# Nanobody design against a DUF4440 domain-containing protein

The target, a DUF4440 domain-containing protein: MPEAERDAVEAAIEGELRLLDPEVRASADLLGAQLHPEFIEFGSSGGRFDRTDVIVALTEEGARPAPPITASRMTGVRLAPDVVHLTFDTDNNGRLAHRSSLWRRTEDGWLLYFHQATPFTAPPASSLTRHG

The starting nanobody, numbered sequentially like the target: EVQLVESGGGVVQPGGSLRLSCAASGSIFSKYSVAWYRQAPGKQRELVALISSAGSIQSADSVKGRFTISRVNAKDTVYLQMNSLRPEDTALYYCYMNLDLSGAFLSYWGQGTLVTVSS

Modelled complex:
């Protein structure tokens, strides 16, 4: 009984972090296993992507060496027994975005149902650290 | 592997016209934002014109009214129509496309096509 009520927020966070793993992102099977059949993403460049679009785009990039995508400020809220909302920031080689994800509980586990990114620029000079 | 191949560069007299083409390989071209950049010798690479996946267009002030970007998604191709060319437009012109998806930023550059406007 204790783990029958496993923290849904922890499960969604684990899934989100798997989606940032280069090995997962390069595999159509592993990536597809994390995505809800009705998945939709609004990308930071203004595009609208379904599950097939995401799998094709990410696997066409391949596992090419690139600076890792880092996540920060990860926060989760359980909005319903079967819905978790995550918000977080990413840094991809200096490209910053605020991100929002909805994860849904299904018979196959927690799957990413919706994702949206909003790009932003670093705060002005007051946040820069000079190294001497 | 995704590749961008530019064509249509060449030598032209001032006041002349050229049309640059950029052919993309790979899938889902229609989902990308696509742009032309240029770099003259000794200068920084600068944006010339951009067309978003939704069809919104931005152009540098220096080329407005003279250059027109367009895309034909059915052909996986973007164009730059260059009219009223000036010696200052001499540069290597690069095709660029990008999208941000699922925490990744996907971006690709072509190798460039040379435009020379000689008097």
């Amino acid at each position: 009984m204790p783990e029958a009520e496993r923290d849904a927020v922890e499960a969604a966070i684990e899934g989100e972090l798997r989606l940032l793993d280069p090995e997962v992102r390069a595999s159509a099977d592993l990536l597809g296993a994390q995505l809800h059949p009705e998945f939709i993403e609004f990308g930071s460049s203004g595009g609208r992507f379904d599950r097939t679009d995401v799998i094709v785009a990410l696997t066409e990039e391949g596992a090419r060496p690139a600076p890792p995508i880092t996540a920060s400020r990860m926060t989760g809220v359980r909005l319903a027994p079967d819905v978790v909302h995550l918000t977080f920031d990413t840094d991809n080689n200096g490209r910053l975005a605020h991100r929002s994800s909805l994860w849904r509980r299904t018979e196959d586990g927690w799957l990413l149902y919706f994702h949206q990114a909003t790009p932003f620029t670093a705060p002005p000079a007051s946040s820069l650290t000079r190294h001497g | 592997e995704v590749q961008l191949v530019e064509s249509g560069g060449g030598v032209v007299q001032p006041g002349g016209s050229l049309r640059l083409s950029c052919a993309a390989s790979g899938s889902i071209f229609s989902k990308y934002s696509v742009a032309w950049y240029r770099q003259a010798p000794g200068k920084q690479r600068e944006l010339v014109a951009l067309i978003s996946s939704a069809g919104s267009i931005q152009s540098a002030d220096s080329v407005k009214g003279r250059f027109t970007i367009s895309r034909v998604n059915a052909k996986d191709t973007v164009y730059l129509q260059m009219n009223s060319l000036r010696p200052e437009d001499t540069a290597l012109y690069y095709c660029y496309m990008n999208l941000d998806l699922s925490g990744a930023f996907l971006s690709y550059w072509g190798q460039g096509t040379l435009v020379t406007v000689s008097s």

Nothing here has been measured: all structures and effects on binding are a model's predictions.

## CDR3 around target Glu41, and the edge of CDR1

Leu101Val + Ala104Phe leaves the predicted stability of the complex about unchanged from the start, which remains the running best. Valine keeps leucine's packing against target Phe49 and Val54 but gives up target Glu41 and a backbone hydrogen bond to target Arg25. Phenylalanine rests on target Arg25 and Leu58, which alanine only grazes, so loss and gain may cancel.

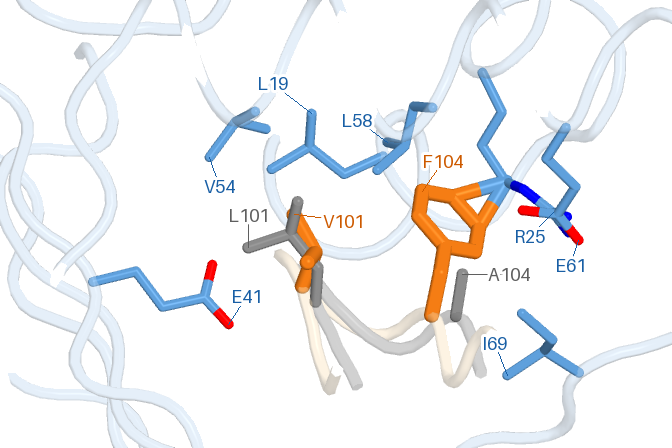
Leu101Val + Ala104Phe near target Arg25, Val54 and Leu58, with old side chains gray, new ones orange and target residues blue. Only one of the repeated predictions is pictured each time, with dashes for its possible hydrogen bonds; some don't hold up in repeat predictions, and the text doesn't count them.

Ser27Met + Phe105Glu is predicted to be unfavorable for binding and is dropped. The model cannot place this design reliably, so only the old contacts offer clues. Methionine lacks the hydroxyl with which Ser27 hydrogen-bonds to target Glu60. Glutamate, despite its complementary charge, may be a poor substitute for a hydrophobic group lying against target Arg95.

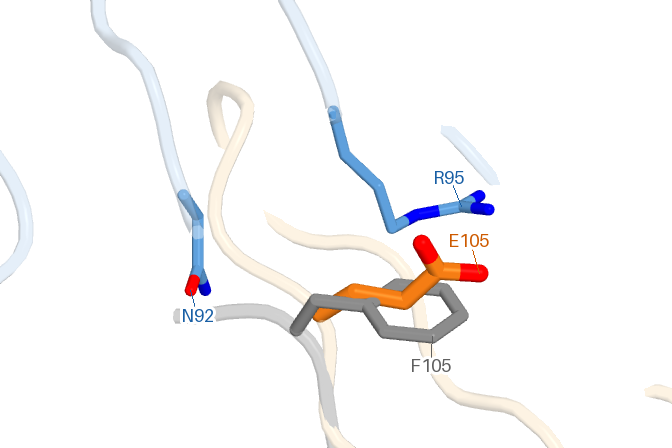
Phe105Glu, overlaid on the earlier design's pose, beside target Asn92 and Arg95.

With Leu101Asn + Ala104Gln, the modelled binder appears to bind far less tightly, and neither mutation is kept. No dependable binding geometry emerges. Asparagine plausibly brings an amide, costly to strip of water, to where leucine meets target Phe49 and Val54, although the glutamine may also contribute.

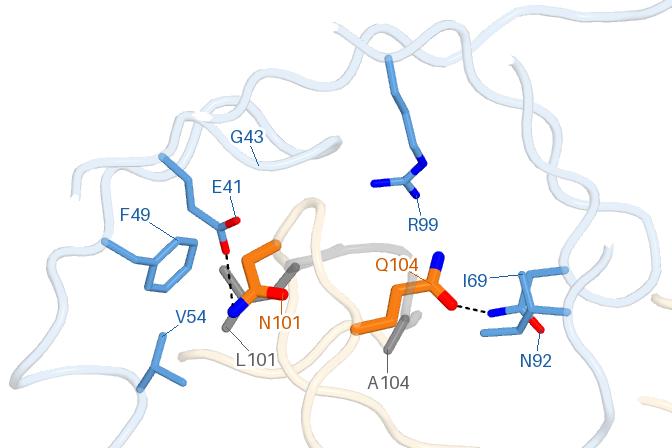
Leu101Asn + Ala104Gln with target Phe49, Val54, Ile69 and Asn92.

Ser102Gly + Phe105Trp likely leaves complex formation unaffected, according to the model, so the running best stands. Glycine loses serine's side-chain hydrogen bond to target Glu41 but retains the backbone bonds to target Arg25 and Glu41, suggesting that the hydroxyl adds little. Tryptophan lies against target Arg95, as phenylalanine does.

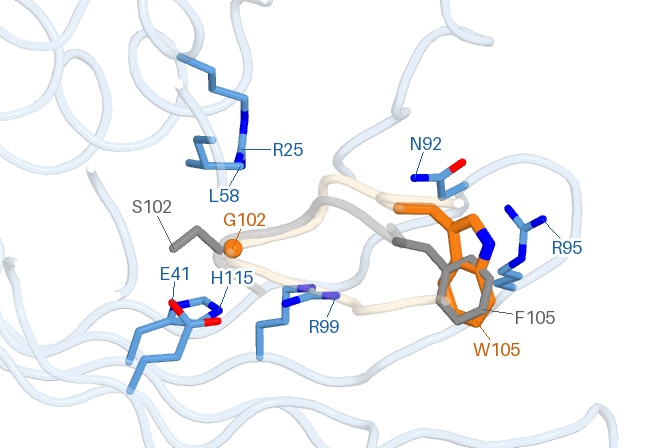
Ser102Gly + Phe105Trp with target Arg25, Glu41 and Arg95.

For Ser27Asn + Asp100Ser, the computed call is far worse, and the design is discarded. In the running best, Ser27 hydrogen-bonds to target Glu60, while Asp100 bonds to target Ser44 and forms a salt bridge with target Arg99. Both polar sites change at once, and without a trustworthy structure the responsible mutation cannot be identified.

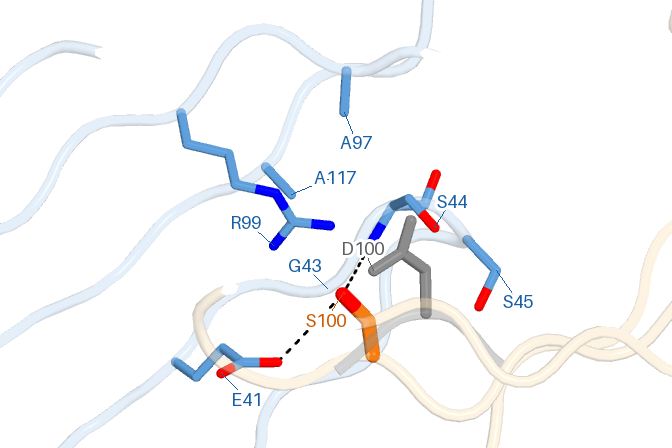
Asp100Ser near target Ser44, Ser45 and Arg99.

For Ser102Arg + Ser107Glu, the model expects binding to rise sharply, and this design becomes the running best. Where serine hydrogen-bonds to target Glu41, the long, cationic arginine forms salt bridges with target Glu16 and Glu41 and lies against target Leu58 and His115. This pairing seems to outweigh both the nearby positive charge of target Arg25 and the loss of binder Asp100's salt bridge. Glu107, like the serine it replaces, makes no lasting contact, so arginine is the likelier cause, though it is not tested alone.

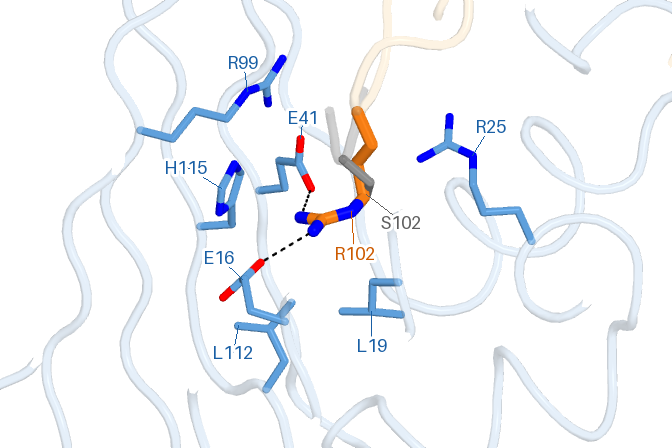
Ser102Arg among target Glu16, Arg25, Glu41 and His115.

Leu101Phe + Arg102Ser strongly destabilizes the modelled complex and is not carried forward. Phenylalanine keeps leucine's partners and adds target Ala57, but serine cannot sustain the salt bridges to target Glu16 and Glu41. Their loss is the simplest explanation, although a cost from the larger ring is not excluded.

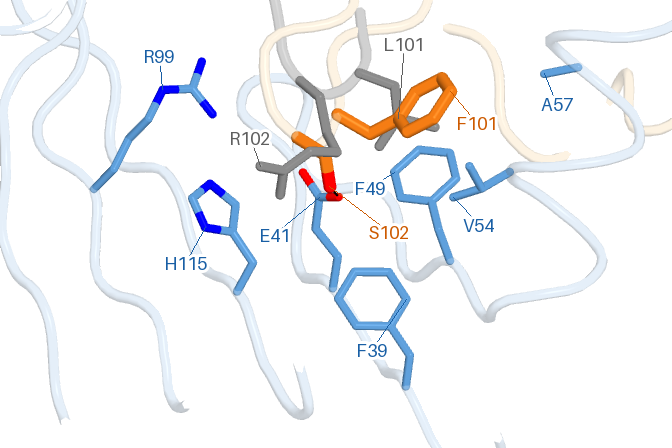
Leu101Phe + Arg102Ser with target Glu41, Phe49, Val54 and Ala57.

## Around target Phe49 and Arg95

Lys31Tyr + Leu101Phe + Gly103Gln is computed to be highly unfavorable for binding and is set aside. How this design would sit on the target is uncertain. Tyrosine removes the charge that pairs Lys31 with target Asp53, and glutamine may constrain the loop where Gly103's backbone bonds to target Asn92. Phenylalanine again adds bulk, and any of the three could be responsible.

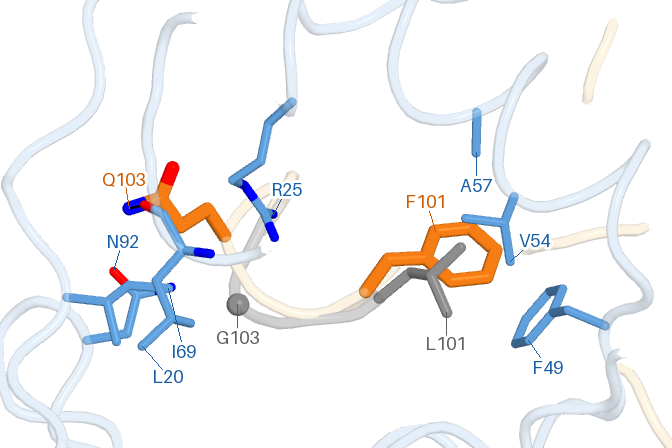
Leu101Phe + Gly103Gln near target Phe49, Val54 and Asn92.

With Leu99Tyr + Tyr108Arg, the binder is predicted to hold the target much less tightly, so the running best is retained. Leu99 rests on target Phe49, whereas tyrosine meets target Ala57 instead. Arg108 finds no stable partner, but Tyr108 only brushes target Glu60 to begin with. Lost hydrophobic packing at position 99 is therefore the more plausible cause.

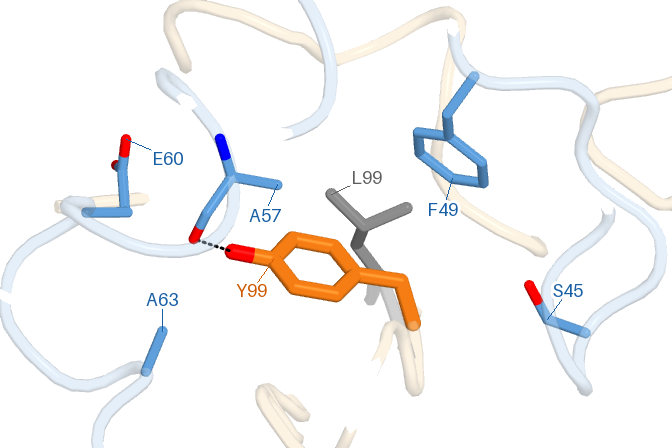
Leu99Tyr with target Phe49 and Ala57.

Ala104Leu + Phe105Leu likely has no net effect on modelled complex formation and is not adopted. Position 104 exchanges target Ala63 for target Leu58, and Leu105 still lies against target Arg95. An aromatic ring thus seems dispensable there if a hydrophobic side chain remains.

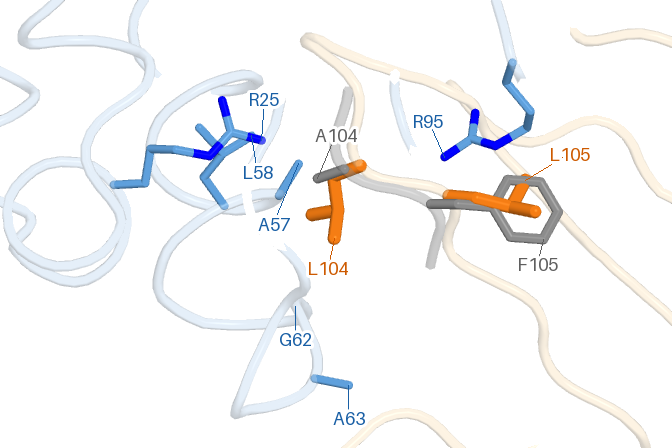
Ala104Leu + Phe105Leu beside target Leu58, Ala63 and Arg95.

For Leu101Val + Phe105Trp, the predicted verdict is better, and both mutations enter the running best. Valine keeps target Glu41 and Phe49 but releases target Val54, while tryptophan stays on target Arg95. Binder Asp100 gains backbone-to-backbone hydrogen bonds with target Ser44 and Ser45, suggesting that the loop settles more snugly. Each mutation has already appeared in a neutral design, so the benefit may depend on their combination or on the presence of binder Arg102.

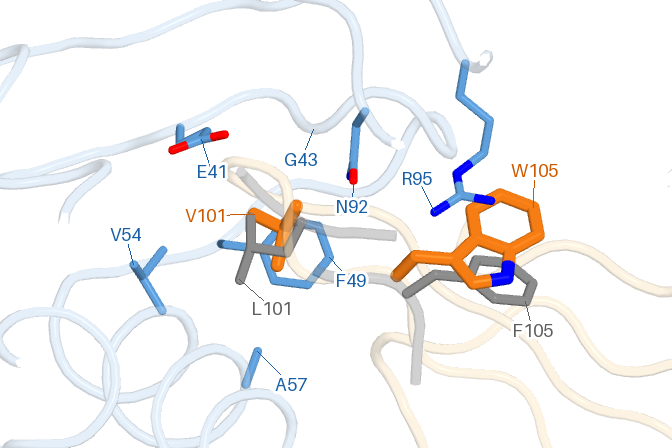
Leu101Val + Phe105Trp with target Glu41, Phe49, Val54 and Arg95.

## The target's Ser44–Ser45 loop and Asp53–Leu58 helix

For Ile28Leu + Ser33Asn + Asn98Phe, the model expects binding to rise, and all three mutations are carried forward. Leu28 adds target Asp53 to isoleucine's contacts with target Val56 and Ala57. Asn33 reaches the backbone of target Ser45 with a hydrogen bond, where the shorter serine hardly makes contact. Phe98 leans on that same residue, replacing an asparagine with no steady partner. Each side chain gains a contact, so none can take sole credit.

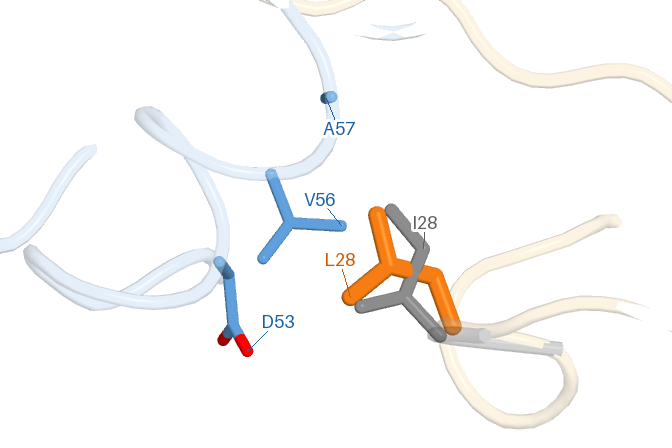
Ile28Leu against target Asp53, Val56 and Ala57.

Asp100Leu + Leu106Arg leaves the computed stability of the complex about the same and is not kept. Although the binder shifts, leucine preserves aspartate's backbone hydrogen bonds to target Ser44 and Ser45, suggesting that the main chain matters more than charge here. Arg106 trades packing against target Glu60, Gly62 and Ala63 for a hydrogen bond to the backbone of target Ala57.

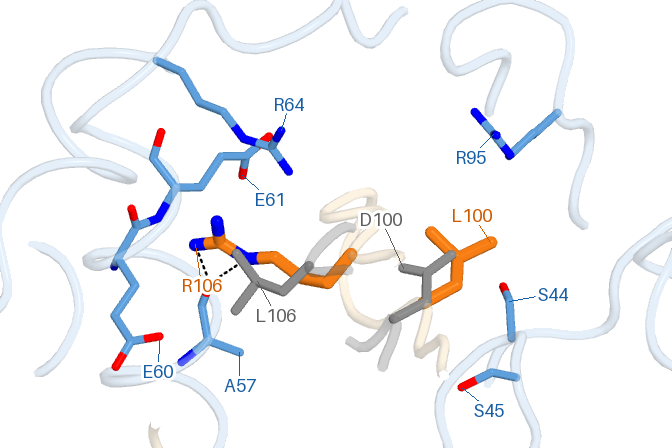
Asp100Leu + Leu106Arg with target Ser44, Ser45, Ala57 and Glu60.

Ser27Arg + Leu28Trp is predicted to be unfavorable for binding, leaving the running best in place. Arginine forms a salt bridge with target Glu61, where serine by now only skims the surface, and tryptophan touches the same helix residues as leucine. These contacts do not explain the decline, but they show that an added salt bridge need not improve a design.

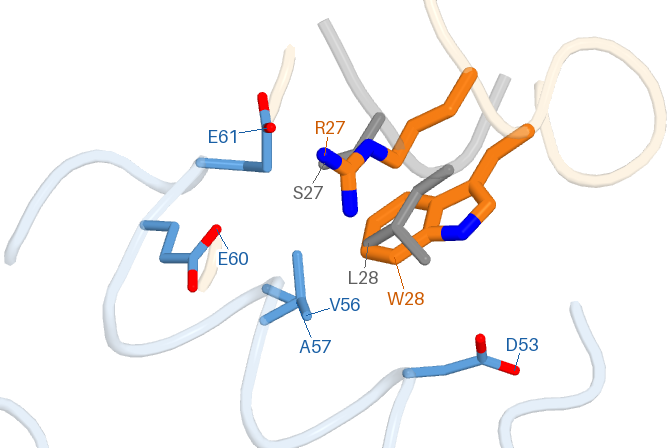
Ser27Arg + Leu28Trp near target Asp53, Val56, Ala57 and Glu61.

Leu99Met + Leu106Phe likely leaves complex formation unaffected in the model, and the running best stays. Methionine preserves leucine's contact with target Phe49. Phenylalanine keeps target Ala63 and moves from target Glu60 and Gly62 onto target Ala57, Leu58 and Glu61. Binder Asp100, however, loses its backbone-to-backbone bonds to the target's serine loop, which may offset the new packing.

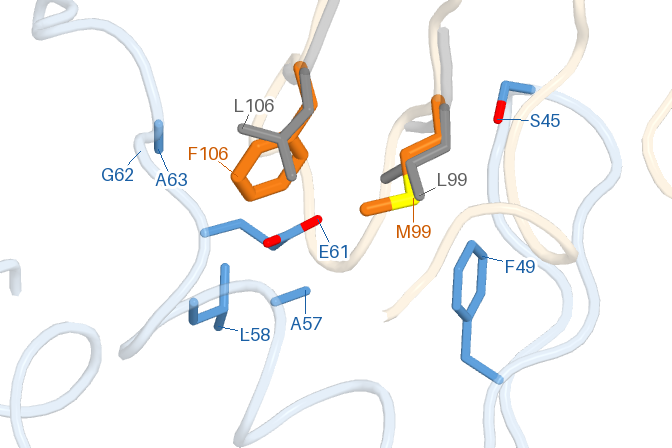
Leu99Met + Leu106Phe with target Phe49, Ala57, Leu58 and Ala63.

## What the target asks of a binder

The best design overall carries Ile28Leu + Ser33Asn + Asn98Phe + Leu101Val + Ser102Arg + Phe105Trp + Ser107Glu. It is predicted to bind far better than the start, with a confidently modelled interface.

Its sequence: EVQLVESGGGVVQPGGSLRLSCAASGSLFSKYNVAWYRQAPGKQRELVALISSAGSIQSADSVKGRFTISRVNAKDTVYLQMNSLRPEDTALYYCYMFLDVRGAWLEYWGQGTLVTVSS

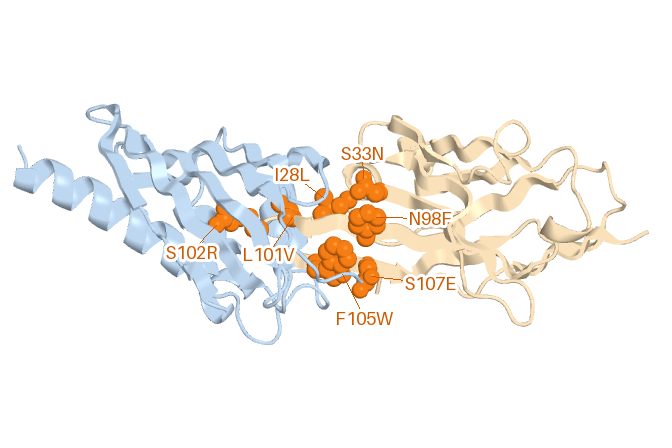
The whole final complex, with the target pale blue, the binder pale orange and side chains that differ from the start as orange spheres.

The predictions favor an interface centered on CDR3, with arginine at binder position 102 reaching target Glu16 and Glu41. They favor aliphatic side chains against target Phe49, namely leucine or methionine at 99 and valine or leucine at 101, and a hydrophobic residue such as tryptophan at 105 against target Arg95. Positions 100 and 103 supply backbone hydrogen bonds, while 104 and 106 accept several side chains. Around this core, the favored binder places Leu28 on the target helix, Lys31 opposite target Asp53, and Asn33 and Phe98 at target Ser45.

The predictions argue against replacing binder Ser27, Lys31, Arg102 or Gly103, and against tryptophan at 28, tyrosine at 99, serine at 100, asparagine or phenylalanine at 101 and glutamate at 105. Because every design combines mutations, these preferences for single positions remain inferences.